# Substitutions in a nanobody against a helical face of Fic

An aspartate on a helix of the filamentation induced by cAMP protein Fic, from Gammaproteobacteria, lay at the centre of the site for a 113-residue nanobody. All structures and effects on binding described here were computed rather than measured.

Target sequence: MVESDGFDLTYFINNQLKFIHQAIHGLFDYVDKKQNEQSNALDLLSAYLADGKLNSRQAVIIQHAIKHPGAVYTIAGHKTPQNIAYATAKLDLERLAKLGLLQQSKRGRVFIFIAPNDLEQRIKEYQ

Starting nanobody: DVQLQASGGGSVQAGGSLRLSCVASQNISIFIAMGWYRQVPGSQRERVALIGRRSATYAGSVEGRFTISRDNAKNSIYLQMNNLKPEDSAVYYCRASNRYAYWGQGTQVTVSS

Computed backbone of the complex, before any changes:
Amino acid sequence: MVESDGFDLTYFINNQLKFIHQAIHGLFDYVDKKQNEQSNALDLLSAYLADGKLNSRQAVIIQHAIKHPGAVYTIAGHKTPQNIAYATAKLDLERLAKLGLLQQSKRGRVFIFIAPNDLEQRIKEYQ
Amino acid sequence: DVQLQASGGGSVQAGGSLRLSCVASQNISIFIAMGWYRQVPGSQRERVALIGRRSATYAGSVEGRFTISRDNAKNSIYLQMNNLKPEDSAVYYCRASNRYAYWGQGTQVTVSS
């Protein structure tokens, strides 16, 4: 046993081990949280689709947008691949922008819709 | 914190039925999505069924045979598995999601030919 200045070496060592254990535990919790947040957004998107809060065309856009921050969507670019009327494509995109899941803007005279960098967080908050 | 307790696994002959249960430690109304995943050793976990607040979606391989349901009064979801096939053998996990996601413990399902 080592005596030093009213300082218990055993107590000090045990406290250092506790602190190290807490720091390691915190790191694992952070990693788990990040992994869960990424897969969690896709689960929430699936639930929103199932519950009819989004349609299948909108879900395809958002699934792509999660993986491509800054991607630009246009009404014509949505209309043609889905083989739908212009008005339908416009409503799909405008409703996504109204829900905060896309950002509506202009490029010249054309409305564009942009995948936000924080889309996964917006999906969690859409509710 | 949230805990999910899965149960109801077991062994059954092909064509048989099993019902899995997942009980949450908190009111399940706090979850936007709940569901069941399954995993065979050496493979990735696959989603089997997911239920939102009102409606469900299924993997194509189980559609028509499996039914997910929720019982808010019992803080539970269920997976009714009918017409089971050997390829349905796996460890089944329940999952619940809101801002965060939670996993239950696995329950083994084994379907014999």
């Amino acid at each position: 046993m080592v005596e030093s200045d009213g300082f218990d070496l055993t107590y000090f060592i045990n406290n250092q081990l506790k602190f190290i254990h807490q720091a390691i535990h915190g790191l694992f919790d952070y990693v788990d949280k990040k992994q869960n947040e990424q897969s969690n957004a896709l689960d929430l998107l699936s639930a929103y689709l199932a519950d009819g809060k989004l349609n299948s065309r909108q879900a395809v856009i958002i699934q792509h947008a999660i993986k491509h921050p800054g991607a630009v969507y246009t009404i014509a670019g949505h209309k043609t691949p889905q083989n739908i009327a212009y008005a339908t494509a416009k409503l799909d995109l405008e409703r996504l922008a109204k829900l905060g899941l896309l950002q509506q803007s202009k490029r010249g005279r054309v409305f564009i819709f942009i995948a936000p960098n924080d889309l996964e967080q917006r999906i969690k908050e859409y509710q | 914190d949230v805990q999910l307790q899965a149960s109801g696994g077991g062994s059954v002959q092909a064509g048989g039925s099993l019902r899995l249960s997942c009980v949450a430690s908190q009111n399940i109304s706090i979850f936007i999505a709940m569901g069941w995943y399954r995993q065979v050793p050496g493979s990735q976990r696959e989603r089997v069924a997911l239920i939102g607040r009102r409606s469900a979606t299924y993997a194509g391989s189980v559609e028509g045979r499996f039914t997910i349901s929720r019982d808010n009064a019992k803080n539970s979801i269920y997976l009714q598995m009918n017409n089971l096939k050997p390829e349905d053998s796996a460890v089944y996990y329940c999952r619940a999601s809101n801002r965060y996601a939670y996993w239950g413990q696995g329950t083994q399902v084994t379907v014999s030919s």

Residues are numbered sequentially along each chain, without an antibody numbering scheme. In the starting model the aspartate, target D43, formed salt bridges with binder R47 and R95 and hydrogen bonds with binder Y37 and S97. To one side, CDR3 met target S39 and N40. To the other, CDR2 followed the helix from S46 to D51, while CDR1 rested against target L44, Y48 and Q127. Each candidate was made from, and compared with, the baseline, meaning the best design at that point.

## S97T

Binder S97, in CDR3, formed hydrogen bonds with target N40 and D43. Its substitution by threonine was predicted to weaken binding greatly, and no reliable pose emerged. Threonine keeps the hydroxyl, so its added methyl group may have crowded the site or turned the hydroxyl away.

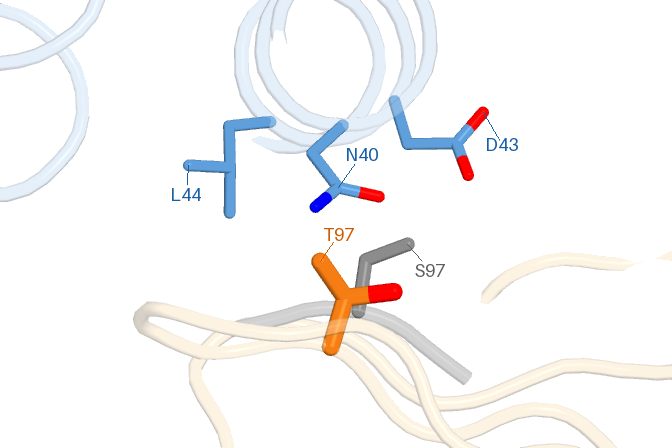
S97T is shown near target N40, D43 and L44, with the old side chain in gray, the new one in orange and target residues in blue. In every panel, a dashed line is a polar contact in that particular model; the text follows the consensus of the predictions, so the two can differ.

## R53K/R95S/A101V

In CDR2, the backbone of R53 was hydrogen-bonded to target D51. In CDR3, R95 bonded to target S39 and paired with D43, and A101 lay against target N40. The candidate ranked far worse and could not be placed with confidence. Loss of the salt bridge was a plausible cause, although this candidate did not separate the substitutions.

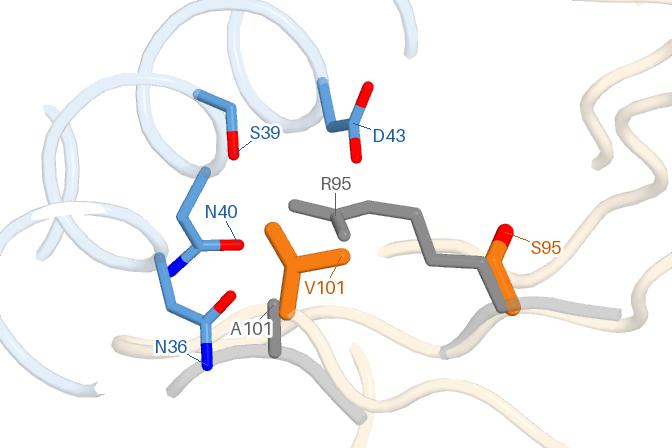
A101V and R95S are overlaid on the earlier pose beside target N36, S39, N40 and D43.

## R95S

Here the arginine that engaged target S39 and D43 was replaced on its own. The calculation strongly disfavored the change and gave no dependable pose. R95S was thus sufficient for a large loss, probably because serine has neither the reach nor the charge to pair with the aspartate.

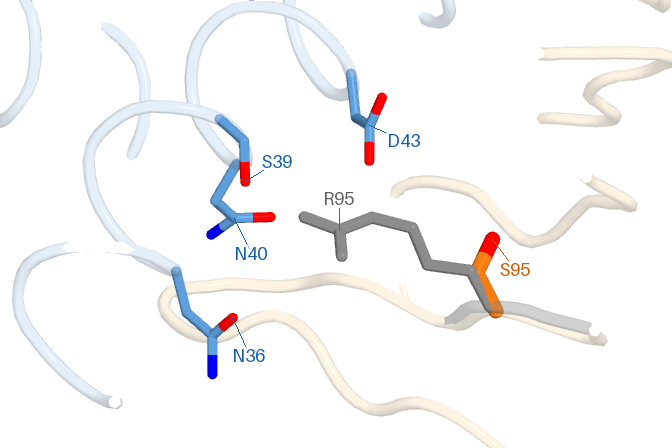
R95S is superimposed on the earlier pose with target N36, S39, N40 and D43.

## S97G/R99E/Y100F

These CDR3 positions all lay near target N40. S97 bonded to it and to D43, R99 bonded to it through the backbone, and Y100 only grazed it. The candidate scored far below the baseline, and its placement was uncertain. Removing the serine hydroxyl or bringing a negative charge toward an acidic surface could each have contributed.

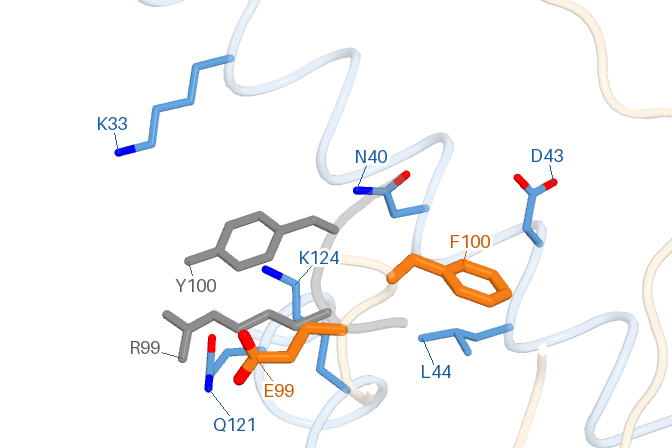
R99E and Y100F appear with target K33, N40, D43, L44, Q121 and K124.

## N98G

Binder N98, in CDR3, held target N40 through a backbone hydrogen bond. Glycine at this position was predicted to strengthen binding, and the candidate became the baseline. G98 kept the backbone bond, which needs no side chain, while S97 and R99 lost their bonds to N40. The contacts therefore did not explain the gain, though glycine may have eased strain in the loop.

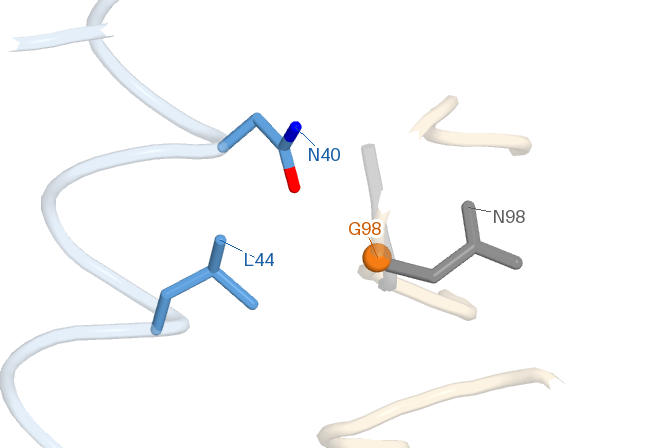
N98G is shown beside target N40 and L44.

## G52I/R53Y/S97F

In CDR2, G52 made glancing contact with target A47 and D51, and the R53 backbone bonded to D51. In CDR3, S97 still bonded to target D43. This combination ranked far worse, with no trustworthy pose. The bulky replacements may not have fitted against the helix, and phenylalanine could not supply the hydrogen bond to D43.

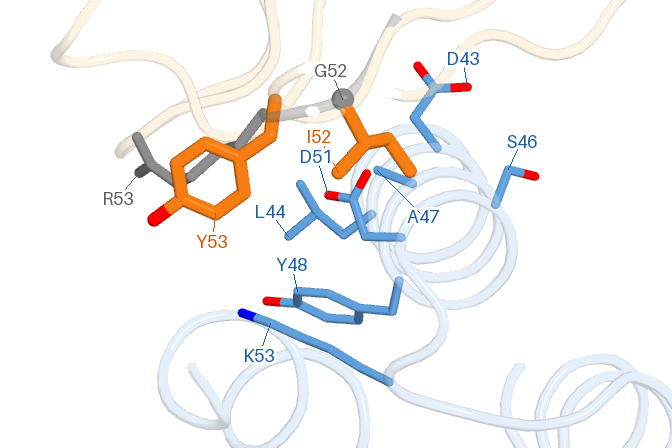
G52I and R53Y are laid onto the earlier pose with target D43, L44, S46, A47, Y48, D51 and K53.

## A56P/R95H/Y100P

Binder A56, in CDR2, had no persistent contact with the target. R95 now bonded to target N36 while pairing with D43, and Y100 brushed target N40. The candidate was disfavored by the calculation. It adopted a different pose, in which H95 bonded to target S56, P100 lay against target P81 and binder P56 made no lasting contact. Losing the arginine or constraining the loops with proline may have destabilized the original arrangement.

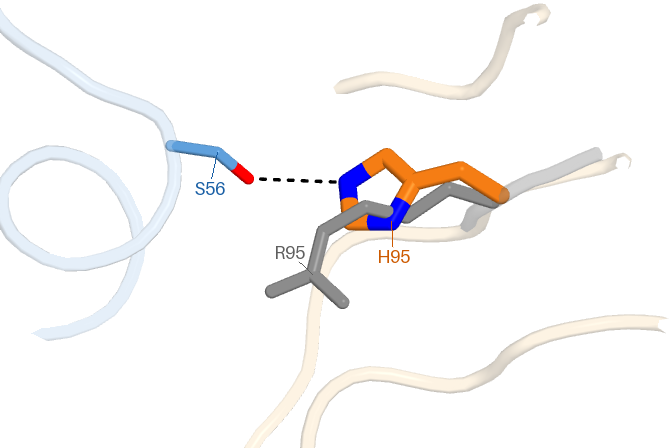
R95H is shown near target S56, with the old binder laid onto the new pose.

## S97A/G98Q/Y100K

Within CDR3, S97 bonded to target D43, the G98 backbone bonded to target N40, and Y100 scarcely reached N40. Together the substitutions were predicted to weaken binding sharply, and the complex had no well-defined pose. The missing hydroxyl and reduced backbone freedom at position 98 were both possible causes.

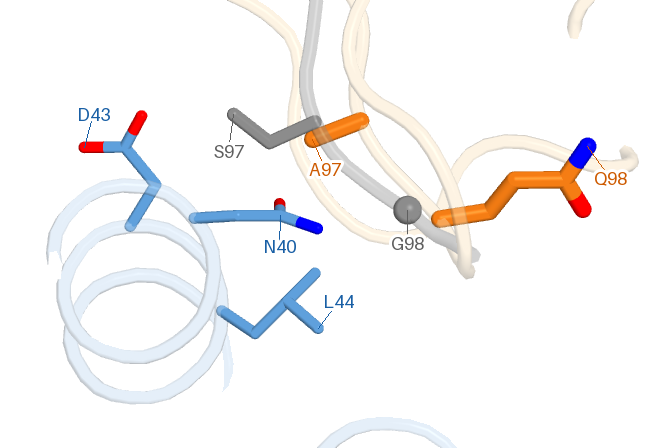
G98Q and S97A are drawn with target N40, D43 and L44.

## R54K

Binder R54, in CDR2, had only marginal contact with target D51 in the baseline. The lysine candidate ranked about the same and was not retained. K54 lay against D51 and formed hydrogen bonds with it involving the backbone. These added contacts brought no clear benefit, suggesting that either long, basic side chain could serve here.

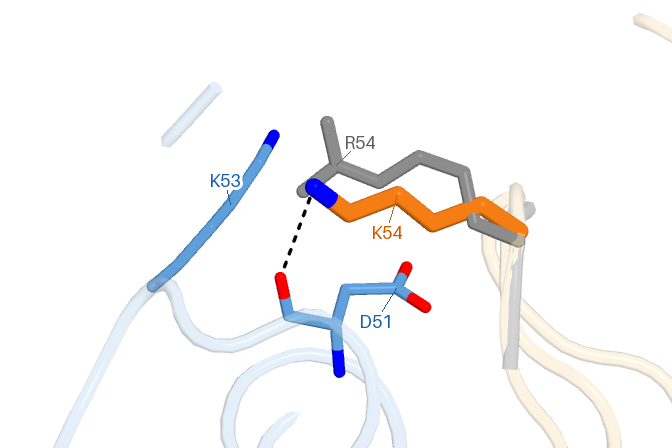
R54K is shown with target D51 and K53.

## S97A/G98E/A101P

This candidate altered S97, which bonded to target D43, along with G98 and A101, which both contacted target N40. It scored far below the baseline. The nanobody shifted to another pose, with A97 against target L49 and A50 and neither E98 nor P101 steadily engaged. The lost hydroxyl, an acidic side chain near D43 or a stiffer loop could have displaced CDR3.

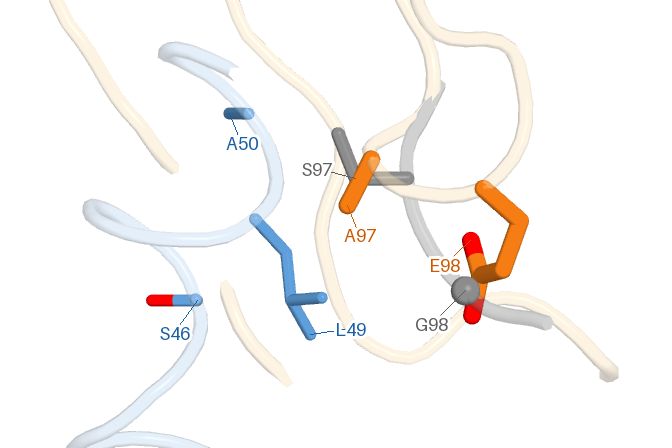
S97A and G98E appear with target S46, L49 and A50, with the old binder superimposed on the new pose.

## R53K

Binder R53 used its backbone to bond to target D51. With lysine in its place, predicted binding was essentially unchanged, and the baseline was kept. K53 touched D51 only lightly, so neither the arginine side chain nor that particular bond appeared to be essential.

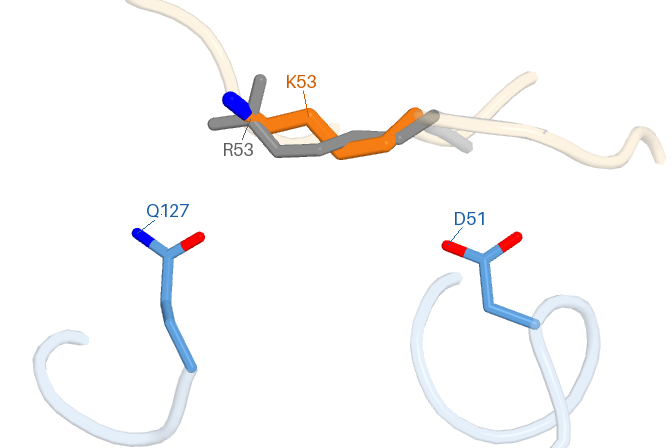
R53K is drawn beside target D51 and Q127.

## G52A

Binder G52 lay at the edge of contact with target A47 and D51. The calculation favored alanine, and the substitution joined N98G in the baseline. A52 packed against target A47. Its methyl group probably filled a small nonpolar gap, one that may have been too tight for the isoleucine tried earlier in combination.

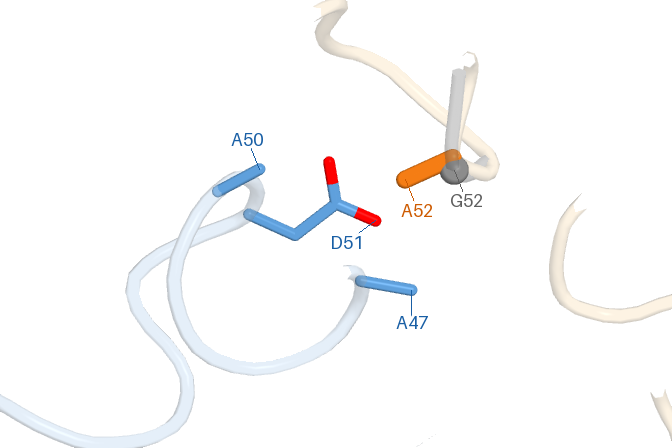
G52A is shown with target A47, A50 and D51.

## L50F/R95L/A101Y

Binder L50, in CDR2, rested on target D43 and A47. R95 bonded to target N36 and S39 and paired with D43, while A101 bonded to N36 through its backbone and lay against N40. The candidate ranked far worse and yielded no reliable pose. Leucine could not reproduce the polar interactions of arginine, and the aromatic rings may have added crowding.

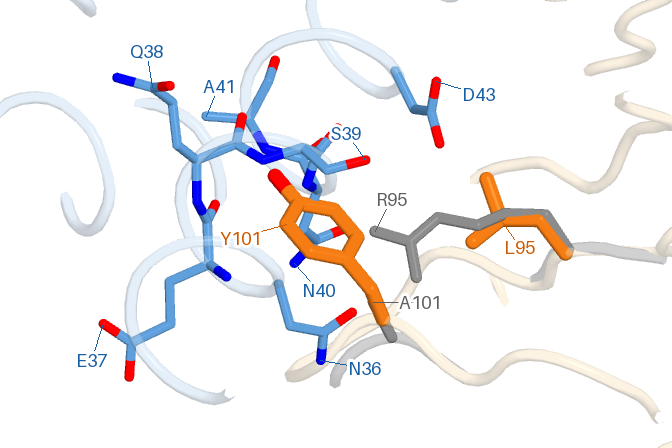
A101Y and R95L are overlaid on the earlier pose with target N36, E37, Q38, S39, N40, A41 and D43.

## R95H

Histidine alone now replaced the arginine that linked target N36, S39 and D43. A large weakening of binding was predicted. The pose changed, leaving H95 without a stable partner. Histidine is shorter than arginine and mostly uncharged at neutral pH, so like serine and leucine it probably could not sustain the pairing with D43.

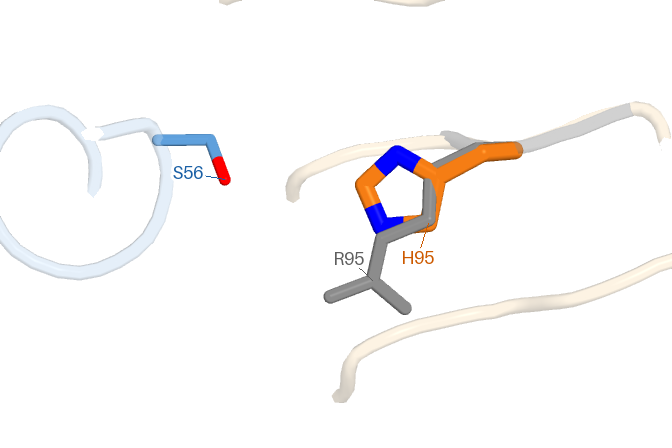
R95H is drawn with target S56, with the old binder placed on the new pose.

## R53K/S55G/A101S

In CDR2, the R53 backbone bonded to target D51, and S55 lay against target A50 and bonded to both A50 and D51. In CDR3, A101 contacted target N36 and N40. The candidate scored above the baseline and replaced it, carrying all three substitutions forward.

K53 kept the backbone bond to D51, G55 retained only slight contact with A50 and D51, and S101 stayed against N40. Elsewhere, binder R95 gained packing against N40, and framework W103 gained a hydrogen bond to N36. R53K had been neutral on an earlier baseline, which pointed toward S55G or A101S, but neither was tested alone. A small adjustment toward the N36 end of the site may have outweighed the contacts lost in CDR2.

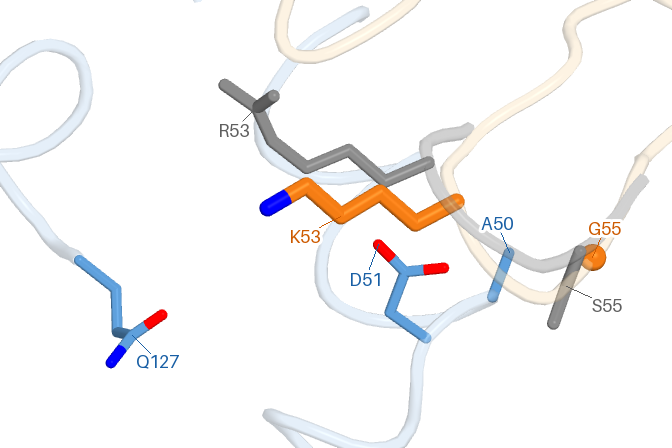
S55G and R53K appear beside target A50, D51 and Q127.

## I32V/A33F/R99Y

In CDR1, I32 packed against target L44 and Y48, and A33 just reached target D43 and A47. In CDR3, R99 by now formed a salt bridge with target E125. The combination was strongly disfavored, and no pose could be assigned with confidence. Reduced nonpolar packing, a large ring close to D43 and loss of the salt bridge were all plausible contributors.

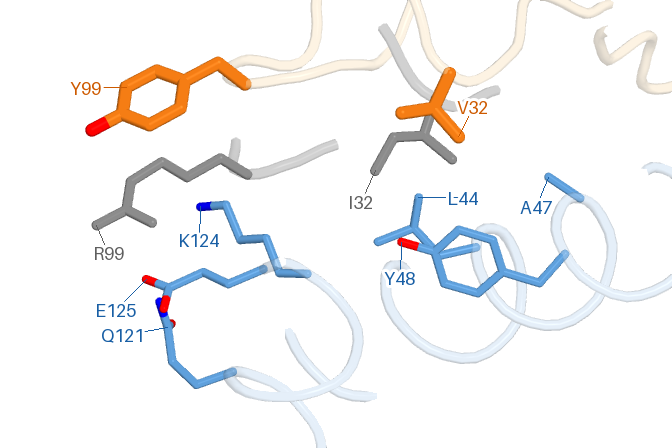
I32V and R99Y are shown with target L44, A47, Y48, Q121, K124 and E125.

## G52A/R53K/S55G/N98G/A101S

The best design overall carried these five substitutions. It ranked far better than the starting nanobody, although its interface was predicted with only moderate confidence.

Final sequence: DVQLQASGGGSVQAGGSLRLSCVASQNISIFIAMGWYRQVPGSQRERVALIAKRGATYAGSVEGRFTISRDNAKNSIYLQMNNLKPEDSAVYYCRASGRYSYWGQGTQVTVSS

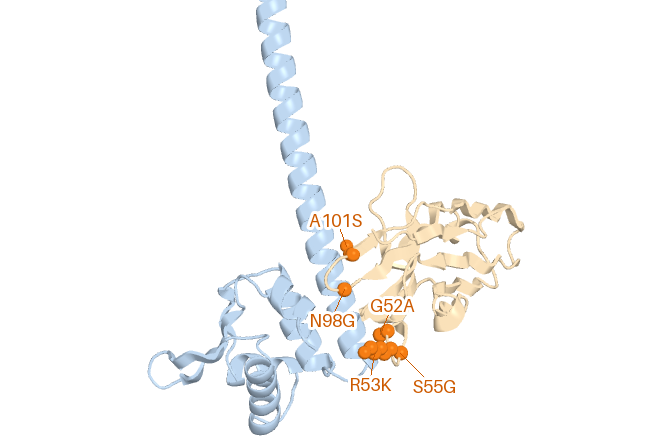
The whole final complex is shown with the target in pale blue, the binder in pale orange and the side chains that differ from the start as orange spheres.

The predictions favored a binder that surrounds target D43 with positive charge and hydrogen-bond donors. The clearest preferences were for arginine at binder position 95, which also reached target N36, S39 and N40, and for serine at 97, where even threonine was strongly disfavored. Framework Y37 and R47 completed this polar group but were never varied.

Around that centre, the favored design used aliphatic side chains for packing, with I32 on target L44 and Y48, and L50 and a small A52 on target A47. Binder R99 paired with target E125. The evidence for I32, L50 and R99 came only from modelled contacts and combined substitutions. Where contact ran through the backbone, glycine was favored at 98, facing target N40, and arginine or lysine served about equally at 53 and 54, facing target D51. Small residues at 55 and 101 were favored as part of a combination.

The calculations argued most directly against replacing R95 or S97. Candidates that introduced bulky rings, prolines or acidic residues also ranked worse, but each removed a polar contact at the same time, so those features are less certain things to avoid.